Student: The target is the archaeal kinase binding protein CGI-121: MIILFLKCRKPINKEIVERYKKIQVIDSRNLLCEEHLRYAIEQAKKAFERNQNISKDFFIEVVVRASAQNQIKKAFEIFGLRNSYEVAVFGEEIPKELIKEHGCEEMKITPDEERLRRVKKVFNVTDKEIATRKLSEKEALLGIIRERMALAFAE

The starting nanobody, numbered sequentially along its chain, is: EVQLVESGGGLVQPGGSLRLSCAASGRTDSPDAMGWFRQAPGKGRELVASIYIYFAGTYYPDSVEGRFTISRDNAKRMVYLQMNSLRAEDTAVYYCAALKYRRGGVEVDYWGQGTQVTVSS

Folding the sequences together gives this model.
Amino acid sequence: MIILFLKCRKPINKEIVERYKKIQVIDSRNLLCEEHLRYAIEQAKKAFERNQNISKDFFIEVVVRASAQNQIKKAFEIFGLRNSYEVAVFGEEIPKELIKEHGCEEMKITPDEERLRRVKKVFNVTDKEIATRKLSEKEALLGIIRERMALAFAE
Amino acid sequence: EVQLVESGGGLVQPGGSLRLSCAASGRTDSPDAMGWFRQAPGKGRELVASIYIYFAGTYYPDSVEGRFTISRDNAKRMVYLQMNSLRAEDTAVYYCAALKYRRGGVEVDYWGQGTQVTVSS
């Protein structure tokens, strides 16, 4: 599985995704870190193995899992492309034409203060919850998000 | 192809209830979900409920959650929208829709003709 994070000079919109059959492209602004996405990929694999998937498409299931939502519409409200300058690409190929057309350069997801604040708001995580973990803010938030992913599909 | 026909619209007082029905006919291939959209005058269509065909689950936006309930009867090929505690803001044409989930998001494959719901005192 190839995973690539891009910062682009020209925005990317959802229509572009259908030109590529072997990848998914999501808006990465609400993604905490690479491990957040990798965990979602593993959860989607397990969901298909266990017949717990809510989508026929693996790439859609990854978006659902990453969002900690059990509703596809809500998952795309969090991670769907919407005039997006920061994107994550995952799948079986590198979209060279997309990268060139949109002036994209590879980036790392860095959990700076603004991203942490944004992700806490999106996932409805309080500072009190984070403080109880006795971990760095990033590590605590990642753990809470992973728990929310599991709880979204409990029962 | 699927043909979708809505019924059950009408005039109702604020606080009232209405039940919309959507009959599906045509080909036997199924969508990923069925949904209800509404369009108020001068506005775009907004999704107000959806129900998965192959999996358990429903979706409602905050504006109608707790007031609207989508359900379906597979044997009759019917989809229903129960609307309770209606408000003037719910006045719109309501459309039944067959939905596909694609890697770019939720798309509508087929629309019904629409049924008018008017909430006025």
């Amino acid at each position: 599985m190839i995973i690539l994070f891009l910062k682009c000079r020209k925005p990317i919109n959802k229509e572009i995704v259908e030109r590529y059959k072997k990848i998914q492209v999501i808006d990465s602004r609400n993604l905490l870190c690479e491990e957040h996405l990798r965990y979602a990929i593993e959860q989607a694999k397990k969901a298909f193995e266990r017949n717990q998937n809510i989508s026929k498409d693996f790439f859609i299931e990854v978006v659902v899992r990453a969002s900690a939502q059990n509703q596809i519409k809500k998952a795309f409200e969090i991670f769907g492309l919407r005039n997006s300058y920061e994107v994550a690409v995952f799948g079986e190929e590198i979209p060279k034409e997309l990268i060139k057309e949109h002036g994209c350069e590879e980036m790392k997801i860095t959990p700076d203060e603004e991203r942490l604040r944004r992700v806490k708001k999106v996932f409805n995580v309080t500072d009190k919850e984070i403080a109880t973990r006795k971990l760095s803010e990033k590590e605590a938030l990642l753990g809470i998000i992973r728990e929310r992913m599991a709880l979204a599909f409990a029962e | 192809e699927v043909q979708l026909v809505e019924s059950g619209g009408g005039l109702v007082q604020p606080g009232g209830s209405l039940r919309l029905s959507c009959a599906a006919s045509g080909r036997t291939d199924s969508p990923d979900a069925m949904g209800w959209f509404r369009q108020a005058p001068g506005k775009g269509r907004e999704l107000v409920a959806s129900i998965y065909i192959y999996f358990a689950g429903t979706y409602y936006p905050d504006s109608v959650e707790g007031r609207f309930t989508i359900s379906r009867d597979n044997a009759k090929r019917m989809v229903y929208l129960q609307m309770n505690s209606l408000r003037a803001e719910d006045t719109a044409v309501y459309y039944c829709a067959a939905l596909k989930y694609r890697r770019g998001g939720v798309e509508v494959d087929y629309w019904g003709q629409g049924t008018q719901v008017t909430v006025s005192s």

All structures and binding effects here are computed rather than measured.

The binder's Arg103 forms a salt bridge with target Glu18, hydrogen-bonds to the backbones of Val17, Tyr20 and Ile23, and lies against Val17, Gln24, Asp57 and Phe59. How does Arg103→Glu compare with the start?

Tutor: It is predicted to bind far more weakly, with no reliable pose. Glutamate reverses the charge and cannot donate those hydrogen bonds, which probably explains the loss.

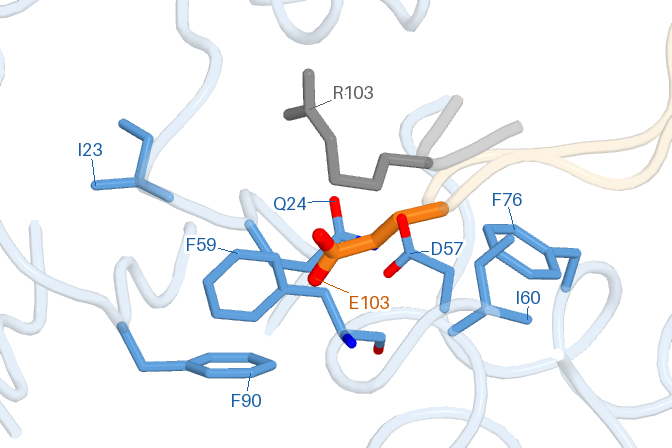
Arg103→Glu laid onto the earlier pose, with the old side chain gray, the new one orange, and target residues including Ile23, Gln24, Asp57 and Phe59 blue. Throughout, dashed lines are the polar contacts of just the one model drawn; the text goes by what most predictions agree on, which may be fewer bonds.

Student: The binder's Arg102 rests against target Glu18. Is binding better with Arg102→His?

Tutor: No, it is predicted to be worse. Histidine only grazes target Ile60 and Phe76, and losing a positive charge near Glu18 may be the cost.

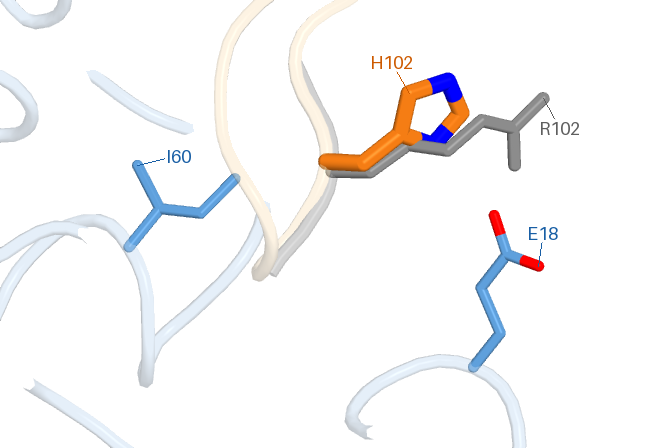
Arg102→His with target Glu18 and Ile60.

Student: Is Arg102→Val, replacing that same neighbor of target Glu18, worth synthesizing for tighter binding?

Tutor: No, it is expected to bind worse, and its placement is uncertain. Like histidine, valine lacks arginine's reach and dependable charge.

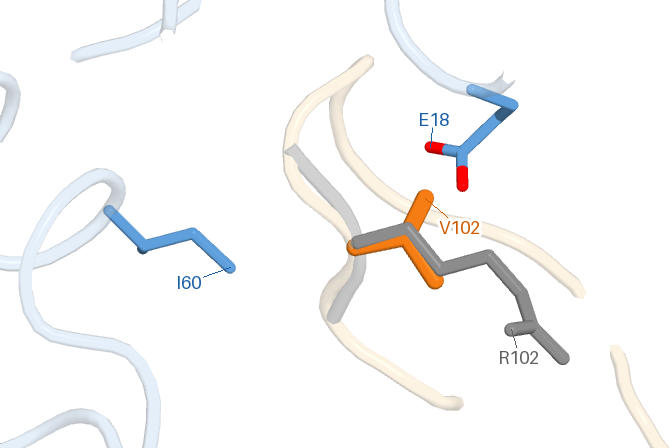
Arg102→Val with target Glu18 and Ile60.

Student: The binder's Tyr101 touches target Ile72, while its Arg103 holds the target's backbone around Tyr20. Is the design improved by Tyr101→Phe with Arg103→Trp?

Tutor: It appears not; predicted binding worsens sharply, and no clear pose emerges. Losing arginine's hydrogen bonds is a plausible cause, but this pair cannot separate the two substitutions.

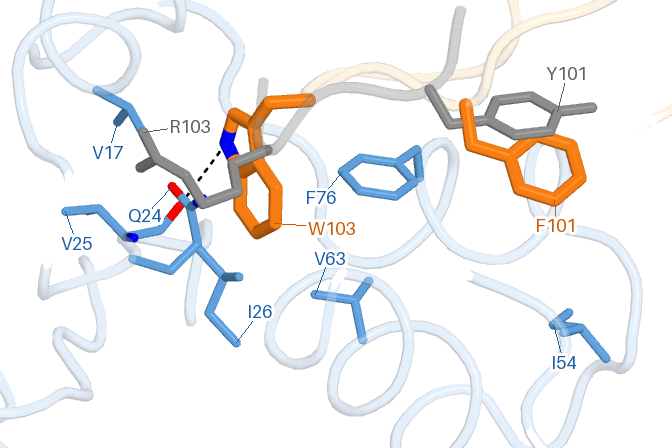
Tyr101→Phe and Arg103→Trp with target residues including Val17, Gln24, Ile54 and Phe76.

Student: The binder's Arg102 meets target Glu18, and its Gly105 just brushes target Phe76. Do Arg102→Tyr and Gly105→Asn together weaken or strengthen the association?

Tutor: They weaken it greatly in the prediction, leaving no dependable contacts to inspect. Lost charge, a crowded loop or both could be responsible.

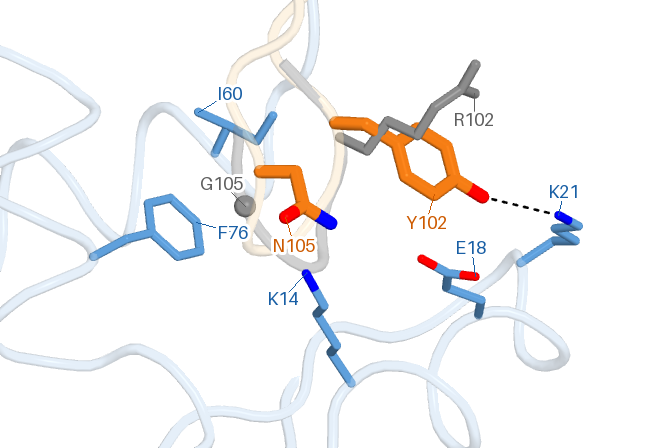
Arg102→Tyr and Gly105→Asn with target residues including Lys14, Glu18 and Phe76.

Student: The backbone of binder Thr58 hydrogen-bonds to target Gln71, and binder Arg103 has its network around target Glu18. Any benefit from Thr58→Lys with Arg103→Lys?

Tutor: None. The pair is a large predicted liability, without a settled pose. Positive charge alone may not replace arginine's branched hydrogen-bond donors, although Lys58 could also be at fault.

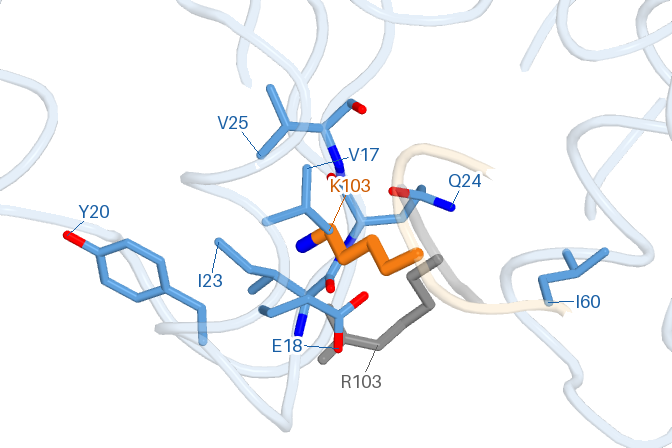
Arg103→Lys laid onto the earlier pose, with target residues including Val17, Glu18, Tyr20 and Ile23.

Student: How does Tyr101→Asp, replacing the ring against target Ile72, compare with the start?

Tutor: It is predicted to bind far more weakly and cannot be placed reliably. A short, charged side chain probably suits that hydrophobic spot poorly. The start remains the best design so far.

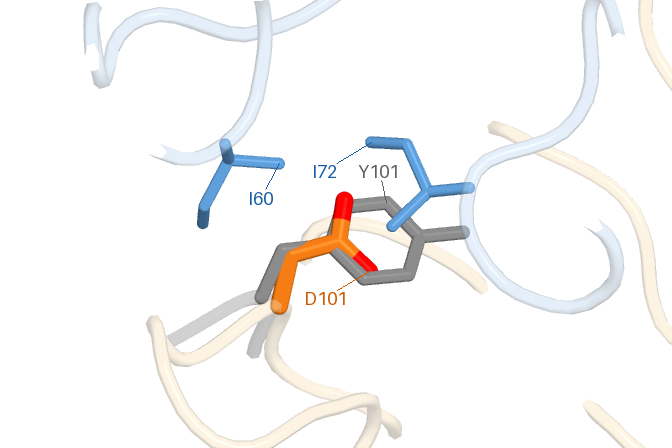
Tyr101→Asp with target Ile60 and Ile72.

Student: The binder's Tyr59 lies against target Gln71, Lys73 and Lys74 and hydrogen-bonds to Glu77. Is binding better with Tyr59→Glu?

Tutor: Yes, it is predicted to be better, making this the best design so far. Glutamate still touches target Gln71 and hydrogen-bonds to the backbones of Ile72 and Lys73. A carboxylate accepts bonds from backbone NH groups well, which may outweigh losing the bond to target Glu77 and binder Thr58's bond to Gln71.

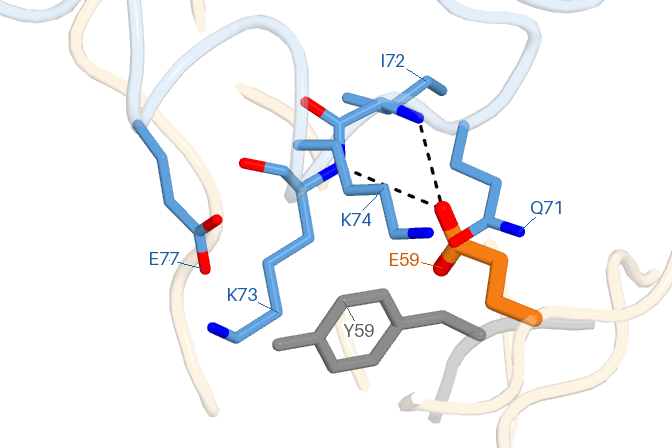
Tyr59→Glu with target Gln71, Ile72, Lys73, Lys74 and Glu77.

Student: The binder's Ala56 has no steady target contact, and its Val106 touches target Lys73. Keeping Glu59, is a design with Ala56→Pro and Val106→Pro worth synthesizing?

Tutor: Likely so: predicted binding improves, and both prolines carry forward. Pro106 meets target Phe76 as well as Lys73, while Pro56 makes no lasting contact. Extra packing or stiffer loops may help, but neither proline can take sole credit.

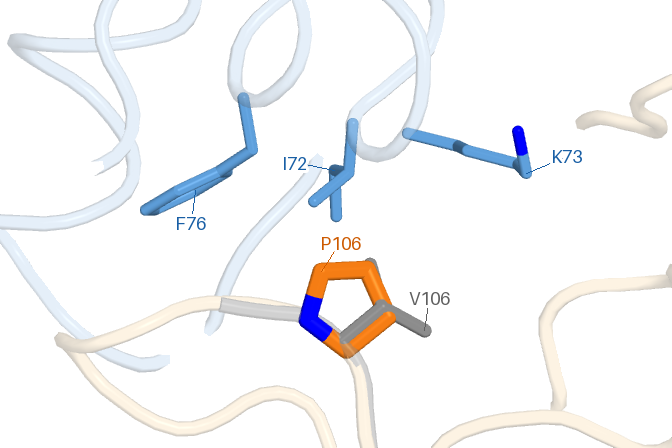
Val106→Pro with target Ile72, Lys73 and Phe76.

Student: Is that design improved by Tyr101→Phe alone, at the contact with target Ile72?

Tutor: It appears so; predicted binding improves, and this becomes the best design so far. The ring stays on Ile72, which binder Pro106 now also touches. Shedding the hydroxyl probably suits these nonpolar surroundings. This also points to Arg103→Trp as the trouble in the earlier pair, though the background differs.

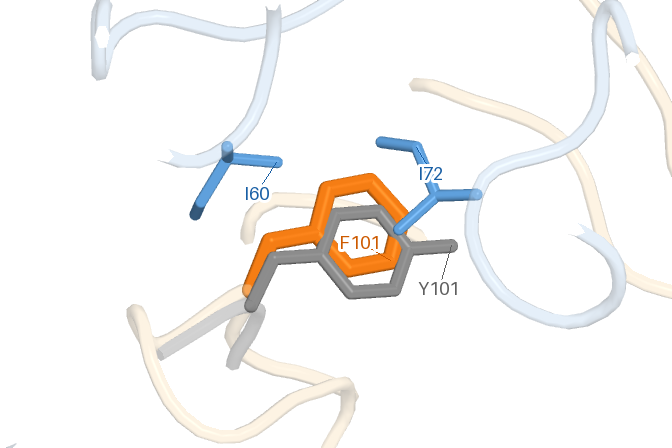
Tyr101→Phe with target Ile60 and Ile72.

Student: Does Phe101→Leu, replacing that ring on target Ile72, weaken or strengthen the association?

Tutor: It greatly weakens the modelled association. Leucine only skims target Ile60 and Ile72. Binder Pro106 loses its contact with Ile72, and binder Asp32 loses a salt bridge to target Lys56. Hydrophobicity without the broad ring seems insufficient.

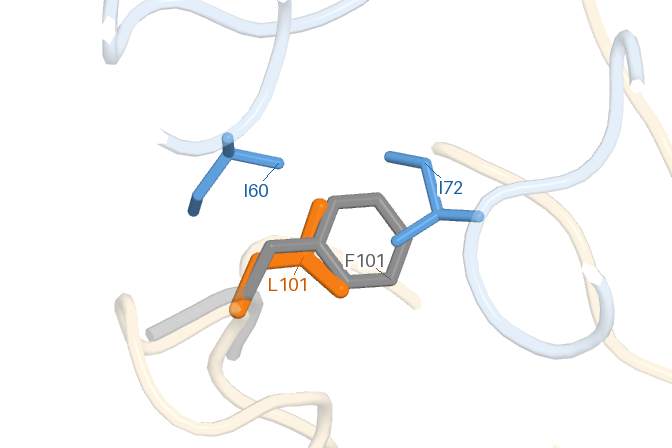
Phe101→Leu with target Ile60 and Ile72.

Student: In the best design so far, Gly105 scarcely reaches target Phe76. Any benefit from Gly105→Asn by itself?

Tutor: None; it is a severe predicted liability, with no trustworthy pose. So light a contact doesn't explain that, but the loop may need glycine's small size or unusual backbone angles.

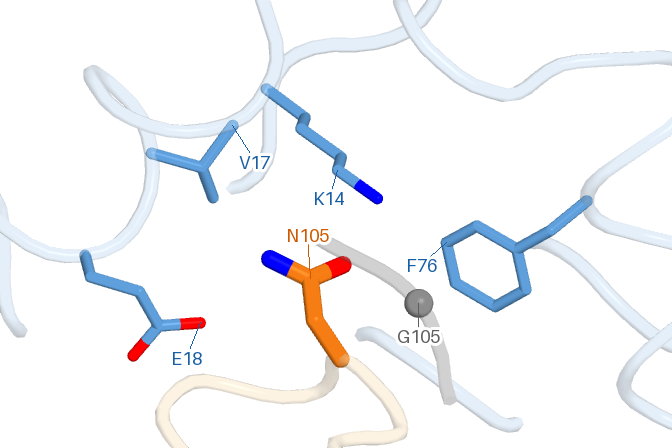
Gly105→Asn laid onto the earlier pose, with target Lys14, Val17, Glu18 and Phe76.

Student: The binder's Phe55 lies along the target loop of Asn53, Ile54, Ser55 and Lys56. How does Phe55→Trp compare with the best design so far?

Tutor: It is predicted to bind far more weakly. Tryptophan gains a hydrogen bond to target Ile54's backbone but packs against that residue alone. The larger ring probably fits the loop less well.

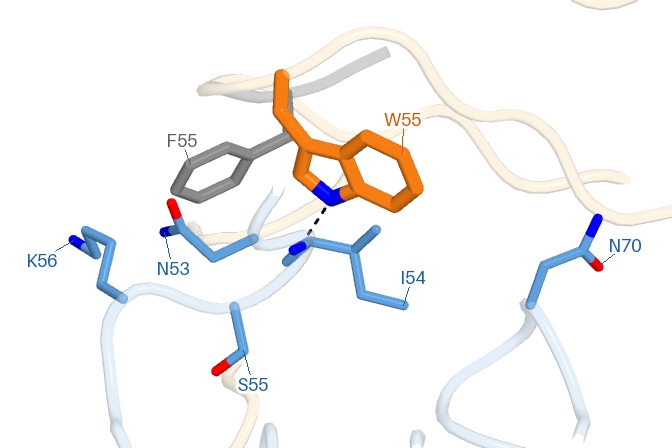
Phe55→Trp with target Asn53, Ile54, Ser55, Lys56 and Asn70.

Student: The binder's Tyr54 leans on target Lys56, and its Gly105 grazes target Phe76. Is binding better with Tyr54→Gln and Gly105→Pro?

Tutor: No, it is predicted to be much worse, and the pose is unresolved. Proline may distort the glycine's loop, and glutamine removes a ring from the lysine, but their shares are unknown.

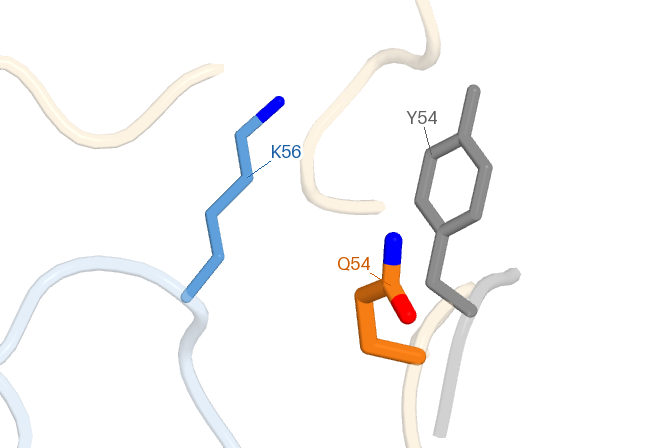
Tyr54→Gln with target Lys56.

Student: The binder's Phe55 covers target Asn53 through Lys56, and its Phe101 meets target Ile72. Is Phe55→Gly with Phe101→Met worth synthesizing?

Tutor: No, it is expected to bind far worse. Gly55 has no steady contact, although Met101 keeps Ile72. Binder Arg103 gains contact with target Lys21, while binder Pro106 loses target Lys73. Either missing ring could account for the drop.

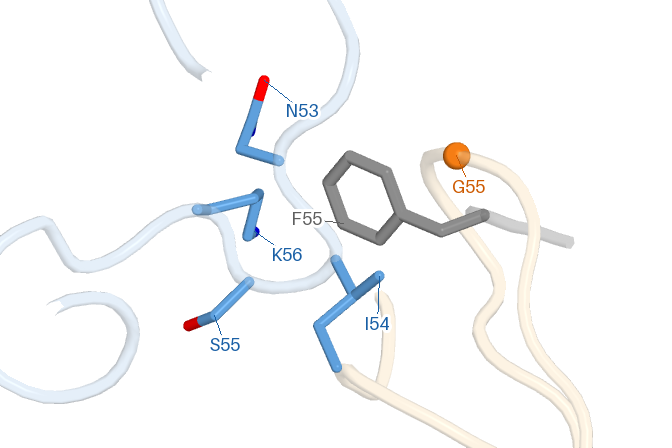
Phe55→Gly with target Asn53, Ile54, Ser55 and Lys56.

Student: Is the binder improved by Phe101→Val, again at the contact with target Ile72?

Tutor: It appears not; predicted binding falls steeply. Valine touches target Ile60 and Ile72, and binder Arg103 gains target Lys21. However, binder Tyr52 loses its hydrogen bond to Ile72's backbone, and binder Phe55 loses target Asn53. The smaller side chain may make the binder shift at its neighbors' expense.

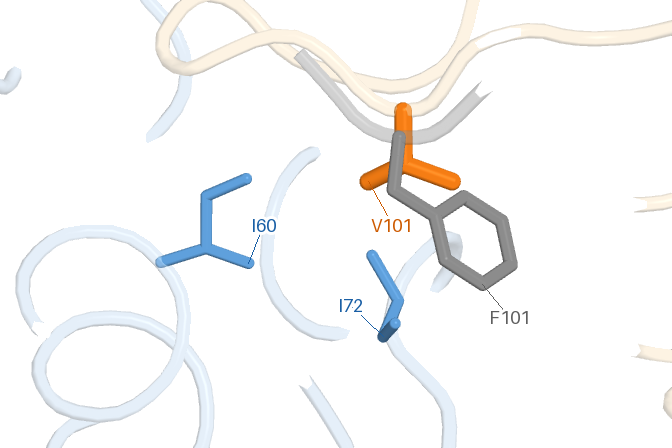
Phe101→Val with target Ile60 and Ile72.

Student: Does Gly105→Trp, at that faint contact with target Phe76, weaken or strengthen the association?

Tutor: It is predicted to weaken it greatly, with no convincing pose. As with asparagine, the loop probably lacks the room or backbone geometry for this side chain.

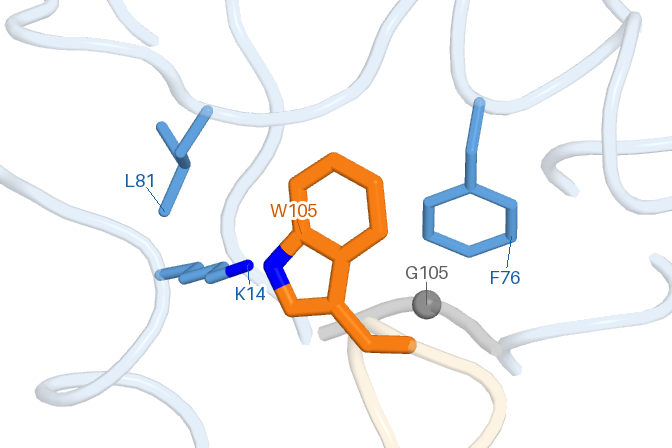
Gly105→Trp with target Lys14, Phe76 and Leu81.

Student: Which design is best overall?

Tutor: The one carrying Ala56→Pro, Tyr59→Glu, Tyr101→Phe and Val106→Pro. It has a confidently modelled interface and is predicted to bind far better than the start: EVQLVESGGGLVQPGGSLRLSCAASGRTDSPDAMGWFRQAPGKGRELVASIYIYFPGTEYPDSVEGRFTISRDNAKRMVYLQMNSLRAEDTAVYYCAALKFRRGGPEVDYWGQGTQVTVSS

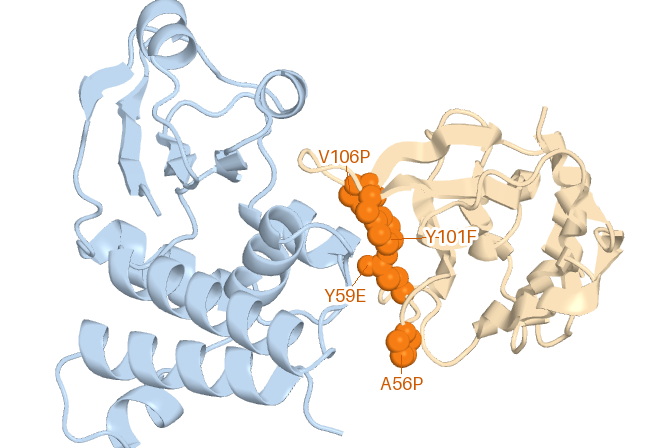
The final complex, with the target pale blue, the binder pale orange, and side chains that differ from the start as orange spheres.

Student: What does this target want from a binder?

Tutor: The predictions favor polar side chains that engage its backbone: binder Arg103 at target Val17, Tyr20 and Ile23, and binder Glu59 at target Ile72 and Lys73. They also favor phenylalanine at binder position 101, against target Ile72, and at 55, along the target's Asn53 to Lys56 loop. Binder Pro56 and Pro106 are favored as a pair, with Pro106 against target Ile72, Lys73 and Phe76.

In support, binder Tyr52 meets target Ile54 and Ile72, binder Asp32 and Tyr54 meet target Lys56, and binder Leu47 meets target Lys73.

On the binder, the predictions argue against replacing Arg102, Arg103 or Gly105, enlarging Phe55 to tryptophan, or putting a smaller or charged side chain at 101.